# Reading an antibody interface with alkylmercury lyase

A loop cysteine, offering both its backbone and its sulfur-bearing side chain, marks this site on the target, alkylmercury lyase. The binder is an antibody Fv, made of VH and VL chains. Every structure and binding effect here is computed, and none is measured.

Target: MDIELLVVNDCPSQETAAALLRHVLDEAGLPGTPIRTVTVTSQRQAEGLGFTGSPTIRIDGRDPFAEPGRPAGLSCRLYPTASGLAGLPEPGPLRQALERAARTPHT

Starting Fv: VH: QVELVQSGAEVKKPGESLKISCKGSGYTFTNNMIGWVRQAPGKGLEWMGIIVLDRSSTRYSPSFQGQVTISADKSISTAYLQWSSLKASDTAMYYCATYSSRSYVLYYWGQGTLVTVSS VL: DIALTQPASVSGSPGQSITISCTGTSSDVGPYAFGSWYQQHPGKAPKLMIYDVSKRPSGVSNRFSGSKSGNTASLTISGLQAEDEADYYCSSTNLFTLIYVFGGGTKLTVL

In silico complex, binder last:
């Protein structure tokens, strides 16, 4: 399982997002899973990655929270939740995405 | 060049309605996030809420939820702050500001709109 | 919600260094981005001076520096100048809700 944390330069959420992701990995029984940080520095790079804002989490090359039609860009990422827009994904849905990926074979 | 231009000063009576505007130009309006900040005379800064323009999605400070309406017209790059019934305690300077495209900080600020509510 | 406490005033003489503190309550242990500072001169809009504890926006003098220890952020102004006389606000953002909170502000007087 390949975990990427995509951020812009100087993203204020980077350390908090990494800590959230580490915590959820531990709860999902996946301790020691490496998290690779990728810095997105240009609009062209954002477009090539389908990066819709900072921070973004990719699991096996896919964003589990992707919203169709969102433009790629170097802005803050917003996550829809039951209580409104948020700056980070909810831990429960994130854990479900990680558990699902841990059960899925790769080629 | 980023610029936020707010509507002019207002003198109103209690119970009247009011809608003030914040028009953006340049690169900052492409990040789609505008915040409103209140400052009562001689007092500190109070964050009121945020609007995300391309979604018309809002988040209010708990202190201002239900007290004001934040809205926008993306087609003219304008955010609004609105009262249905002004009170004397609404007398304040009101600033709009943009979030930085790379952080959650209020980077570019409008010049402010002074709202005076008196009998 | 986080509460941010600042001293009401500080003072210094030209050329000296001064430090303004901003302390969050214990209830601020959630996912907050904290350590941003705004300068406001009388009759003017606030200006961002420091973000992410210690980072300066383009065009802000390196006489302004930020640091953090525990739940206390600090703004330090070295080589104090008359034009530094202003009000200074710290702020914090909840990373989940995007709610902002300002400190009460500190009036800096240059004597």
């Amino acid at each position: 399982m390949d975990i990427e944390l995509l951020v812009v330069n100087d993203c204020p959420s980077q350390e908090t997002a990494a800590a959230l992701l580490r915590h959820v990995l531990d709860e999902a029984g996946l301790p020691g899973t490496p998290i690779r940080t990728v810095t997105v520095t240009s609009q062209r790079q954002a477009e090539g990655l389908g990066f819709t804002g900072s921070p973004t989490i990719r699991i096996d090359g896919r964003d589990p929270f992707a919203e169709p039609g969102r433009p790629a860009g170097l802005s803050c990422r917003l996550y829809p939740t039951a209580s409104g827009l948020a700056g980070l994904p909810e831990p429960g849905p994130l854990r479900q995405a990680l558990e699902r990926a841990a059960r899925t074979p790769h080629t | 060049q980023v610029e936020l231009v707010q509507s002019g000063a207002e003198v109103k009576k209690p119970g009247e309605s009011l809608k003030i505007s914040c028009k953006g130009s340049g690169y900052t309006f492409t990040n789609n996030m505008i915040g409103w900040v209140r400052q009562a005379p001689g007092k500190g800064l109070e964050w009121m809420g945020i609007i995300v323009l391309d979604r018309s999605s809002t988040r209010y400070s708990p202190s201002f939820q239900g007290q004001v309406t934040i809205s926008a017209d993306k087609s003219i790059s304008t955010a609004y702050l609105q009262w249905s019934s002004l009170k004397a305690s609404d007398t304040a300077m009101y600033y709009c500001a943009t979030y930085s495209s790379r952080s959650y900080v209020l980077y570019y600020w409008g010049q402010g709109t002074l709202v005076t509510v008196s009998s | 919600d986080i509460a941010l406490t600042q001293p009401a005033s500080v003072s210094g003489s030209p050329g000296q260094s001064i430090t303004i503190s901003c302390t969050g309550t214990s209830s601020d242990v959630g996912p907050y981005a904290f350590g941003s500072w705004y300068q406001q001169h009388p009759g003017k809009a606030p200006k961002l001076m420091i973000y992410d504890v210690s980072k300066r926006p383009s065009g802000v003098s390196n006489r302004f520096s930020g640091s953090k220890s525990g739940n206390t952020a600090s703004l330090t102004i070295s080589g104090l100048q008359a034009e530094d006389e202003a009000d200074y606000y710290c702020s914090s953002t909840n990373l989940f809700t995007l709610i902002y909170v300002f400190g009460g502000g500190t009036k800096l007087t240059v004597l």

Numbering is sequential along each chain and follows no antibody scheme. Binder residues carry a VH or VL label, and unlabelled residues belong to the target. Each mutant is compared with the working design, the best so far.

## Tyrosine in place of both VH Met33 and VH Ser100

Built from the starting Fv, this double mutant is predicted to be much the weaker binder. VH Met33 in CDR-H1 has no steady target contact, and VH Ser100 in CDR-H3 only grazes Cys76. With the tyrosines, no reliable pose emerges. The rings may crowd the interface, though neither can be blamed alone, and both are dropped.

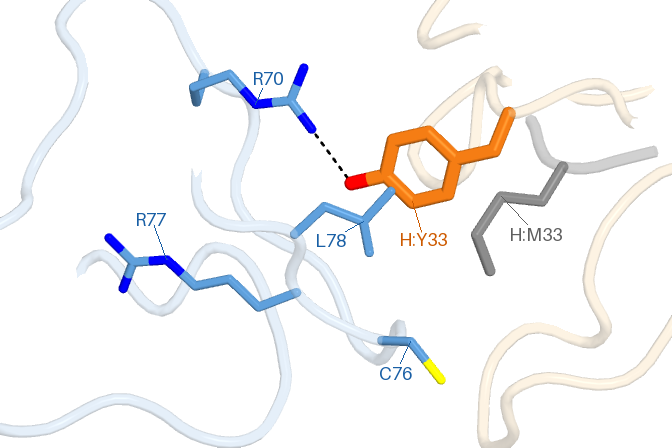
Tyrosine (new, orange) in place of VH Met33 (old, gray), with the target's Arg70, Cys76 and Leu78 in blue. Dashes in these pictures mark polar contacts in a single prediction; a bond that most other predictions lack is treated as absent in the text.

## Glutamate in place of VH Tyr104

Predicted affinity after this swap is sharply reduced. The CDR-H3 tyrosine rests against Cys76, whereas the glutamate mutant cannot be placed with confidence. A carboxylate may be costly to bury beside the cysteine and nearby backbone carbonyls. The starting Fv stands.

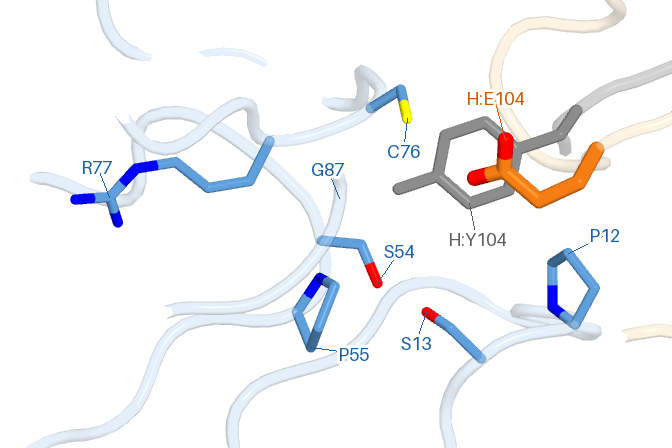
Glutamate in place of VH Tyr104, near Pro12, Cys76 and Arg77.

## Lysine in place of VL Ala33, glutamate in place of VL Phe96

This mutant is expected to bind about equally well. The lysine gives up alanine's faint touch on Pro12. The glutamate loses the ring's packing on Leu88 but keeps the backbone hydrogen bond with Gly87, which needs no particular side chain. VL Leu95 loses contacts while CDR-H2 gains some with Leu85, perhaps in compensation. Neither swap is kept.

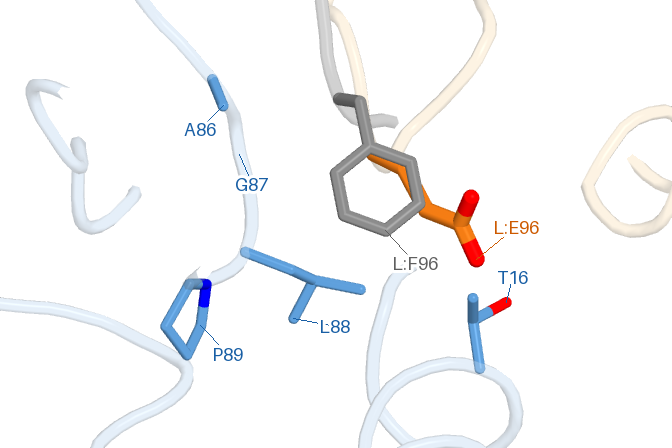
Glutamate in place of VL Phe96, near Thr16, Gly87 and Leu88.

## Arginine in place of VH Tyr104, asparagine in place of VL Pro31

Set against the working design, this mutant is the stronger predicted binder. Arginine preserves the packing on Cys76 and adds a hydrogen bond to the Arg77 backbone, as suits a long side chain tipped with donors. The asparagine, in CDR-L1, touches Thr16 more lightly than proline does.

Elsewhere, VH Arg102 bonds to the Leu74 backbone and VL Phe96 meets Thr16, while VL Leu95 gains Pro12 and loses its bond to Gly87. The credit cannot be divided, and both swaps enter the working design.

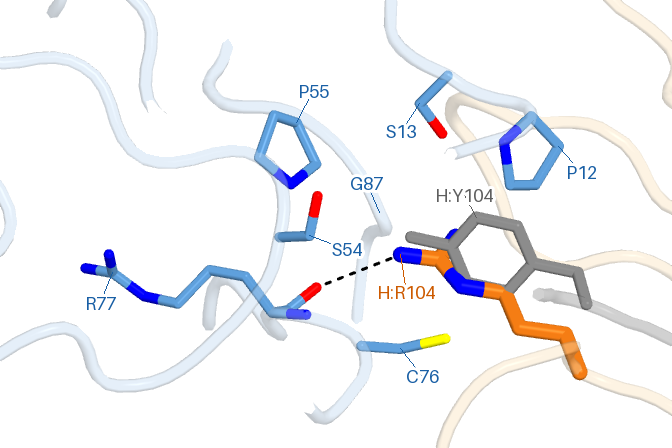
Arginine in place of VH Tyr104, near Pro12, Cys76 and Arg77.

## Valine in place of VH Ser57

Modelled affinity with this valine falls steeply. The CDR-H2 serine lies against Leu85, and the mutant finds no trustworthy pose. A branched side chain may be awkward in the loop as it currently stands. Serine stays.

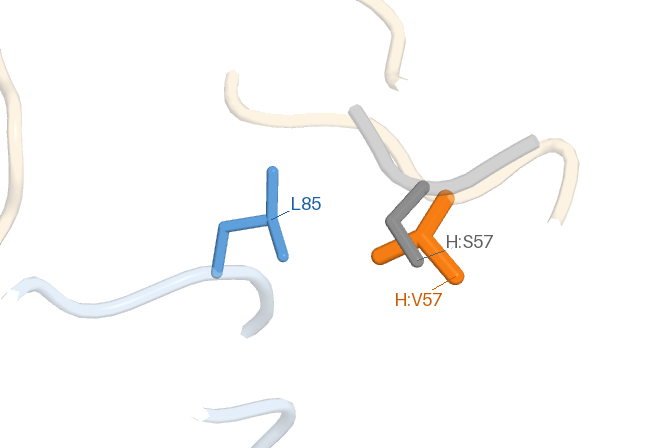
Valine in place of VH Ser57, beside Leu85.

## Serine in place of VH Val52

The serine mutant is predicted to bind far better. Valine touches Leu78 and Leu85, and serine keeps only Leu85, but its CDR-H2 neighbours gain. VH Arg55 packs against Glu67 and Pro80, and VH Ser57 hydrogen-bonds to the Leu85 backbone. The smaller residue seems to let the loop settle, outweighing the loss of the bond from VH Arg102 to Leu74. This swap is carried forward.

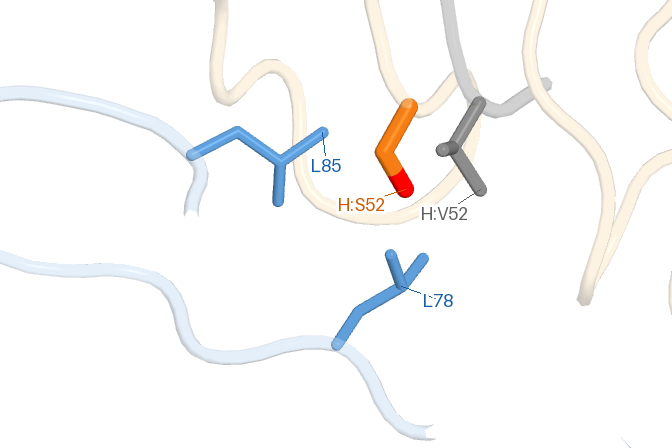
Serine in place of VH Val52, beside Leu78 and Leu85.

## Lysine in place of VH Arg55, threonine in place of VH Ser57

Made from the updated working design, this mutant is a much weaker binder in prediction. Lysine retains the salt bridge to Glu67 and the contact with Pro80, but lacks arginine's packing on Glu67, Arg70 and Leu78. Threonine adds contact with Pro80 and Gly84 while losing the hydrogen bond to Leu85. Arginine's broad, flat tip may matter beyond its charge, although the pairing leaves that open. Both swaps are discarded.

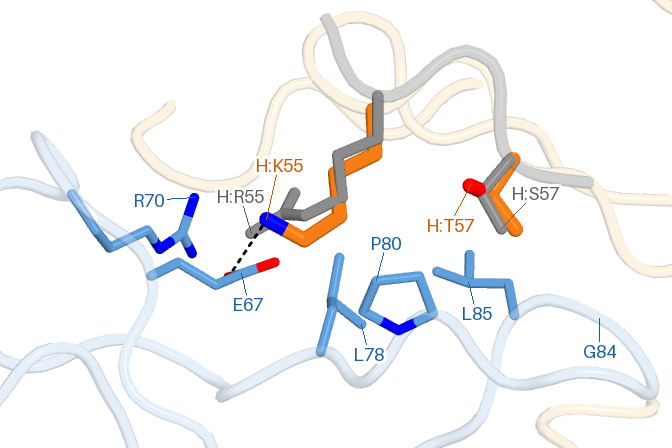
Lysine in place of VH Arg55 and threonine in place of VH Ser57, near Glu67, Pro80 and Leu85.

## Phenylalanine in place of VL Leu98

Computed affinity after this CDR-L3 swap is greatly reduced. Leucine covers Leu85, Ala86 and Gly87, and the ring reaches further, to Cys76 and Leu78. CDR-H3 also gains contacts, yet VH Ser57 and VH Arg104 lose their bonds to the Leu85 and Arg77 backbones. The extra bulk apparently disturbs its neighbours, and leucine remains.

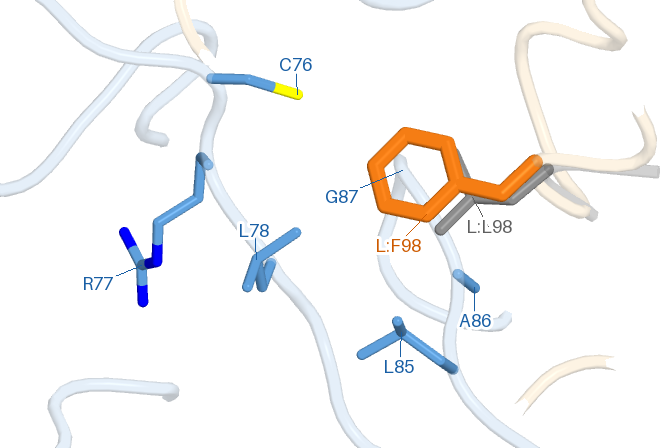
Phenylalanine in place of VL Leu98, near Cys76, Leu78 and Leu85.

## Tyrosine in place of VH Ile50

This mutant is expected to bind less well. Tyrosine keeps isoleucine's contact with Leu85 and adds a hydrogen bond to its backbone. However, VH Ser52 leaves Leu85, and VH Arg55 shifts its packing from Glu67 and Pro80 to Leu85. The new bond probably fails to repay that rearrangement. Isoleucine is retained.

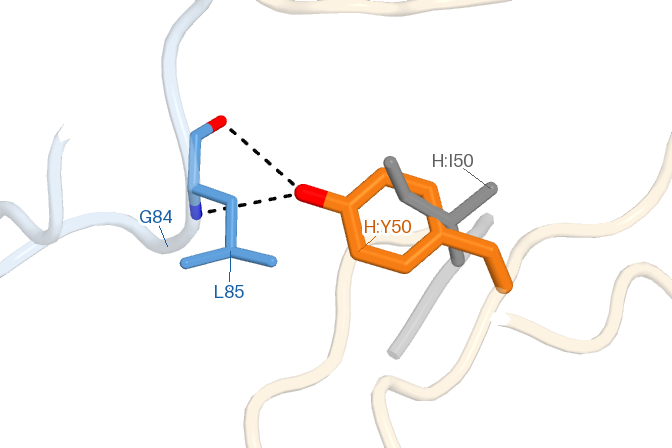
Tyrosine in place of VH Ile50, beside Gly84 and Leu85.

## Phenylalanine in place of VH Arg59

Next to the working design, this mutant is by far the weaker predicted binder. The arginine hydrogen-bonds to the backbones of Ser83 and Leu85 and lies along Gly84 and Leu85. A phenyl ring cannot donate such bonds, which may be why no dependable pose appears. The swap is dropped.

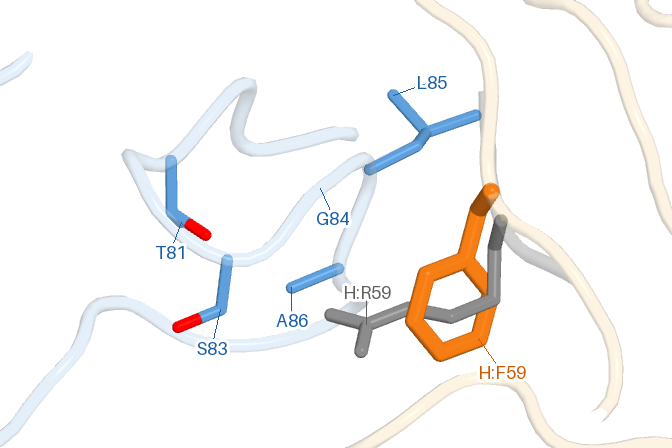
Phenylalanine in place of VH Arg59, laid onto the earlier design's pose near Ser83, Gly84 and Leu85.

## Glycine in place of VH Arg59

Predicted affinity with glycine is also much reduced. The position loses steady contact, VH Arg55 stops packing on Glu67 and Pro80, and VH Ser57 loses its bond to Leu85. Since both a ring and an absent side chain fare badly, arginine's reach and hydrogen bonds likely anchor the loop. It stays.

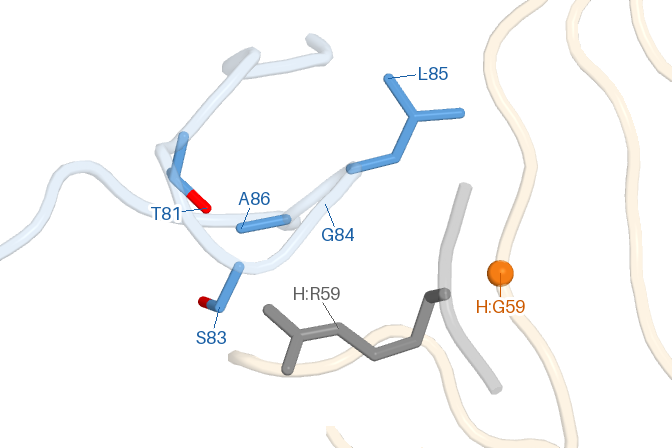
Glycine in place of VH Arg59, near Ser83, Gly84 and Leu85.

## Leucine in place of VH Arg104, glutamate in place of VL Phe96

As modelled, this mutant binds worse. Leucine still meets Cys76 but cannot bond to Arg77. Glutamate holds on to Gly87 and Leu88 while giving up the ring's contacts with the helical Thr16 and Leu20. Either loss could be responsible, and neither swap is adopted.

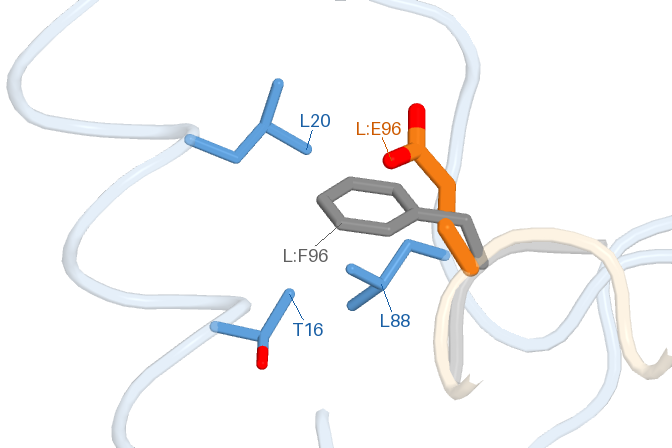
Glutamate in place of VL Phe96, near Thr16, Leu20 and Leu88.

## Aspartate in place of VH Asn31

This CDR-H1 mutant is predicted to be far weaker than the working design. Neither residue touches the target steadily, so direct contacts do not explain the result. The effect may be indirect, since VH Ser52 loses Leu85, and VH Ser101 and VH Arg104 lose their bonds to Cys76 and Arg77. Asparagine remains.

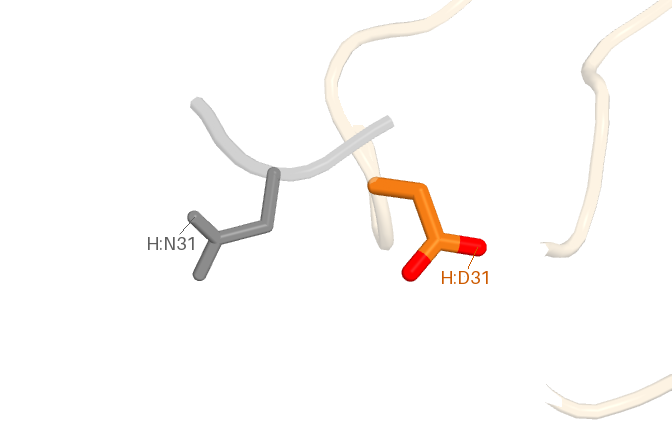
Aspartate in place of VH Asn31, with the old binder laid onto the new pose and no target residue close enough to draw.

## Threonine in place of both VH Met33 and VL Tyr100

Computed affinity with the threonines is improved. VH Met33 by now rests on Leu78, which threonine only brushes, and VL position 100 has no steady contact before or after. The contacts offer no explanation, and neither swap can be credited alone. Both join the working design.

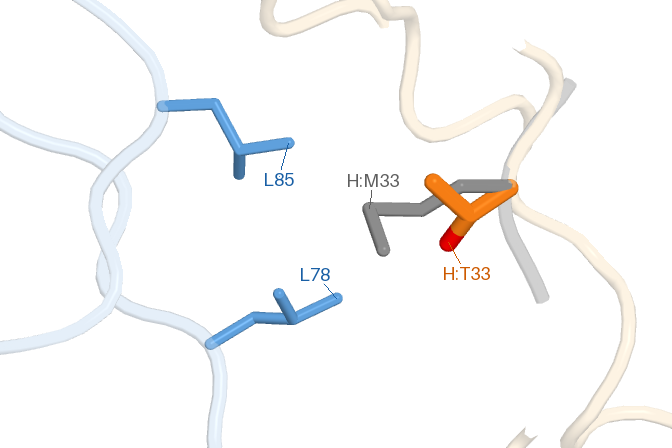
Threonine in place of VH Met33, near Leu78 and Leu85.

## Proline in place of VH Arg104, arginine in place of VL Gly30

This mutant is expected to bind about as well as the working design. Proline forfeits the Cys76 packing and the Arg77 bond, and merely skims Pro12. VL position 30 keeps its backbone bond to Thr16, while VL Lys55 gains a salt bridge to Asp10. Gains may offset losses, and the pair is not kept.

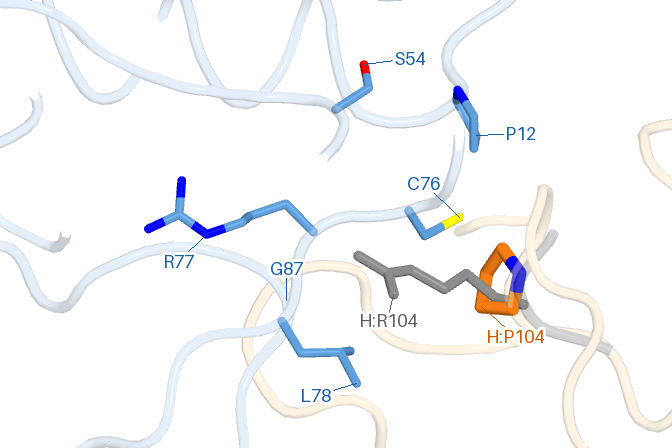
Proline in place of VH Arg104, near Pro12, Cys76 and Arg77.

## Valine in place of VH Ser57, on the current design

This time the valine mutant is predicted to be neither stronger nor weaker. It keeps touching Leu85 and trades serine's hydrogen bond for packing on Pro80 and Gly84. Since the earlier attempt, VH positions 33 and 52 and VL position 100 have all become smaller, so tolerance for valine seems to depend on its surroundings. Serine is retained.

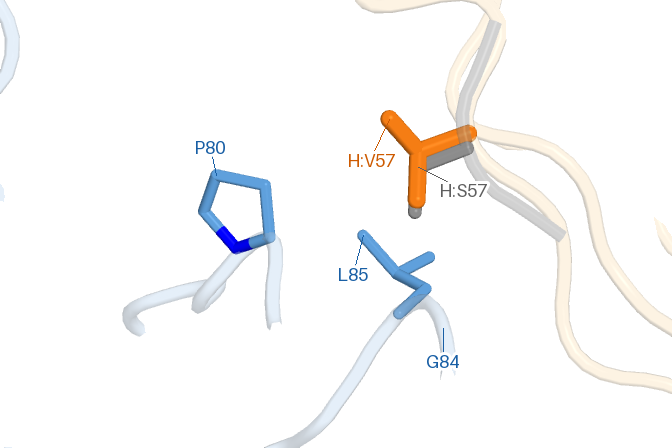
Valine in place of VH Ser57, near Pro80, Gly84 and Leu85.

## Asparagine in place of VH Arg102

Modelled affinity after this swap is essentially unchanged. Both residues only graze Leu74 and Cys76, suggesting that this CDR-H3 side chain now contributes little. The working design keeps arginine.

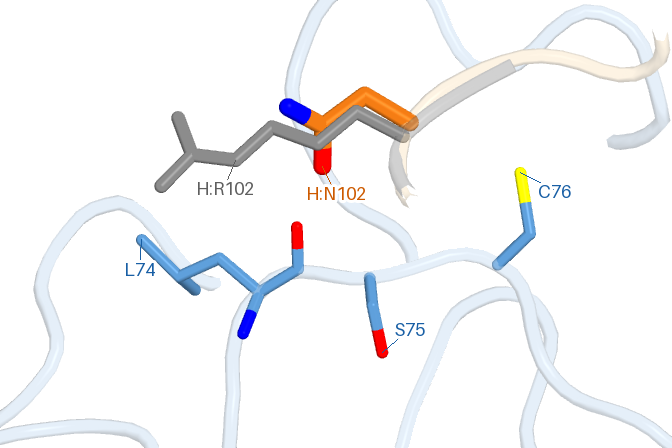
Asparagine in place of VH Arg102, near Leu74, Ser75 and Cys76.

## Aspartate in place of VH Ser57, glutamine in place of VH Ser101

This mutant is predicted to bind worse. Aspartate touches Leu85 without serine's hydrogen bond, and glutamine meets Leu78 while the backbone bond to Cys76 disappears. VH Ser52 also loses Leu85. The missing bonds are a plausible cause, though the swaps cannot be separated. Both are left out.

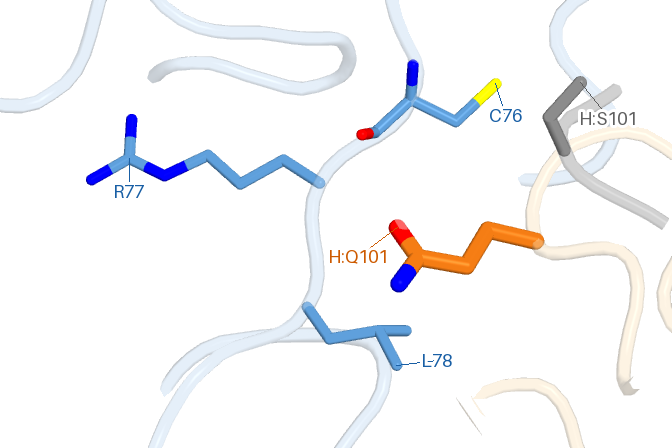
Glutamine in place of VH Ser101, near Cys76, Arg77 and Leu78, with the old binder laid onto the new pose.

## The resulting design

The best design overall has threonine in place of VH Met33, serine in place of VH Val52, arginine in place of VH Tyr104, asparagine in place of VL Pro31 and threonine in place of VL Tyr100. Its interface is modelled with confidence, and it is predicted to bind far better than the starting Fv.

Final Fv: VH: QVELVQSGAEVKKPGESLKISCKGSGYTFTNNTIGWVRQAPGKGLEWMGIISLDRSSTRYSPSFQGQVTISADKSISTAYLQWSSLKASDTAMYYCATYSSRSRVLYYWGQGTLVTVSS VL: DIALTQPASVSGSPGQSITISCTGTSSDVGNYAFGSWYQQHPGKAPKLMIYDVSKRPSGVSNRFSGSKSGNTASLTISGLQAEDEADYYCSSTNLFTLITVFGGGTKLTVL

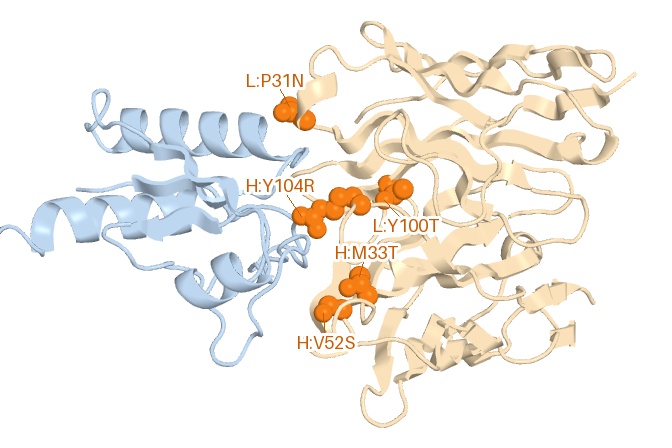
The whole final complex, with the target in pale blue, the binder in pale orange and side chains that differ from the start as orange spheres.

## What this target wants

The predictions favor a binder that surrounds Leu85 and hydrogen-bonds to the target's loop backbone. CDR-H2 carries much of this, with aliphatic VH Ile50, small residues at VH positions 52 and 57, the backbone of VH Thr58, and VH Arg59 as a long donor to Ser83 and Leu85. Beside them, VH Arg55 and VH Asp54 pair with the opposite charges of Glu67 and Arg70.

At Cys76, the favored design uses the backbone of VH Ser101 and the side chain of VH Arg104, although that arginine is replaceable in at least one combination. From VL, it places leucine at position 98 over Leu85 to Gly87, and an aromatic ring at position 96 against Thr16, Leu20 and Leu88.

The predictions argue against aromatic bulk at VH position 50 or VL position 98, acidic residues at VH positions 31 and 104, and giving up VH Arg59. They favor side chains that let their neighbours fit, even over ones that touch more of the target themselves.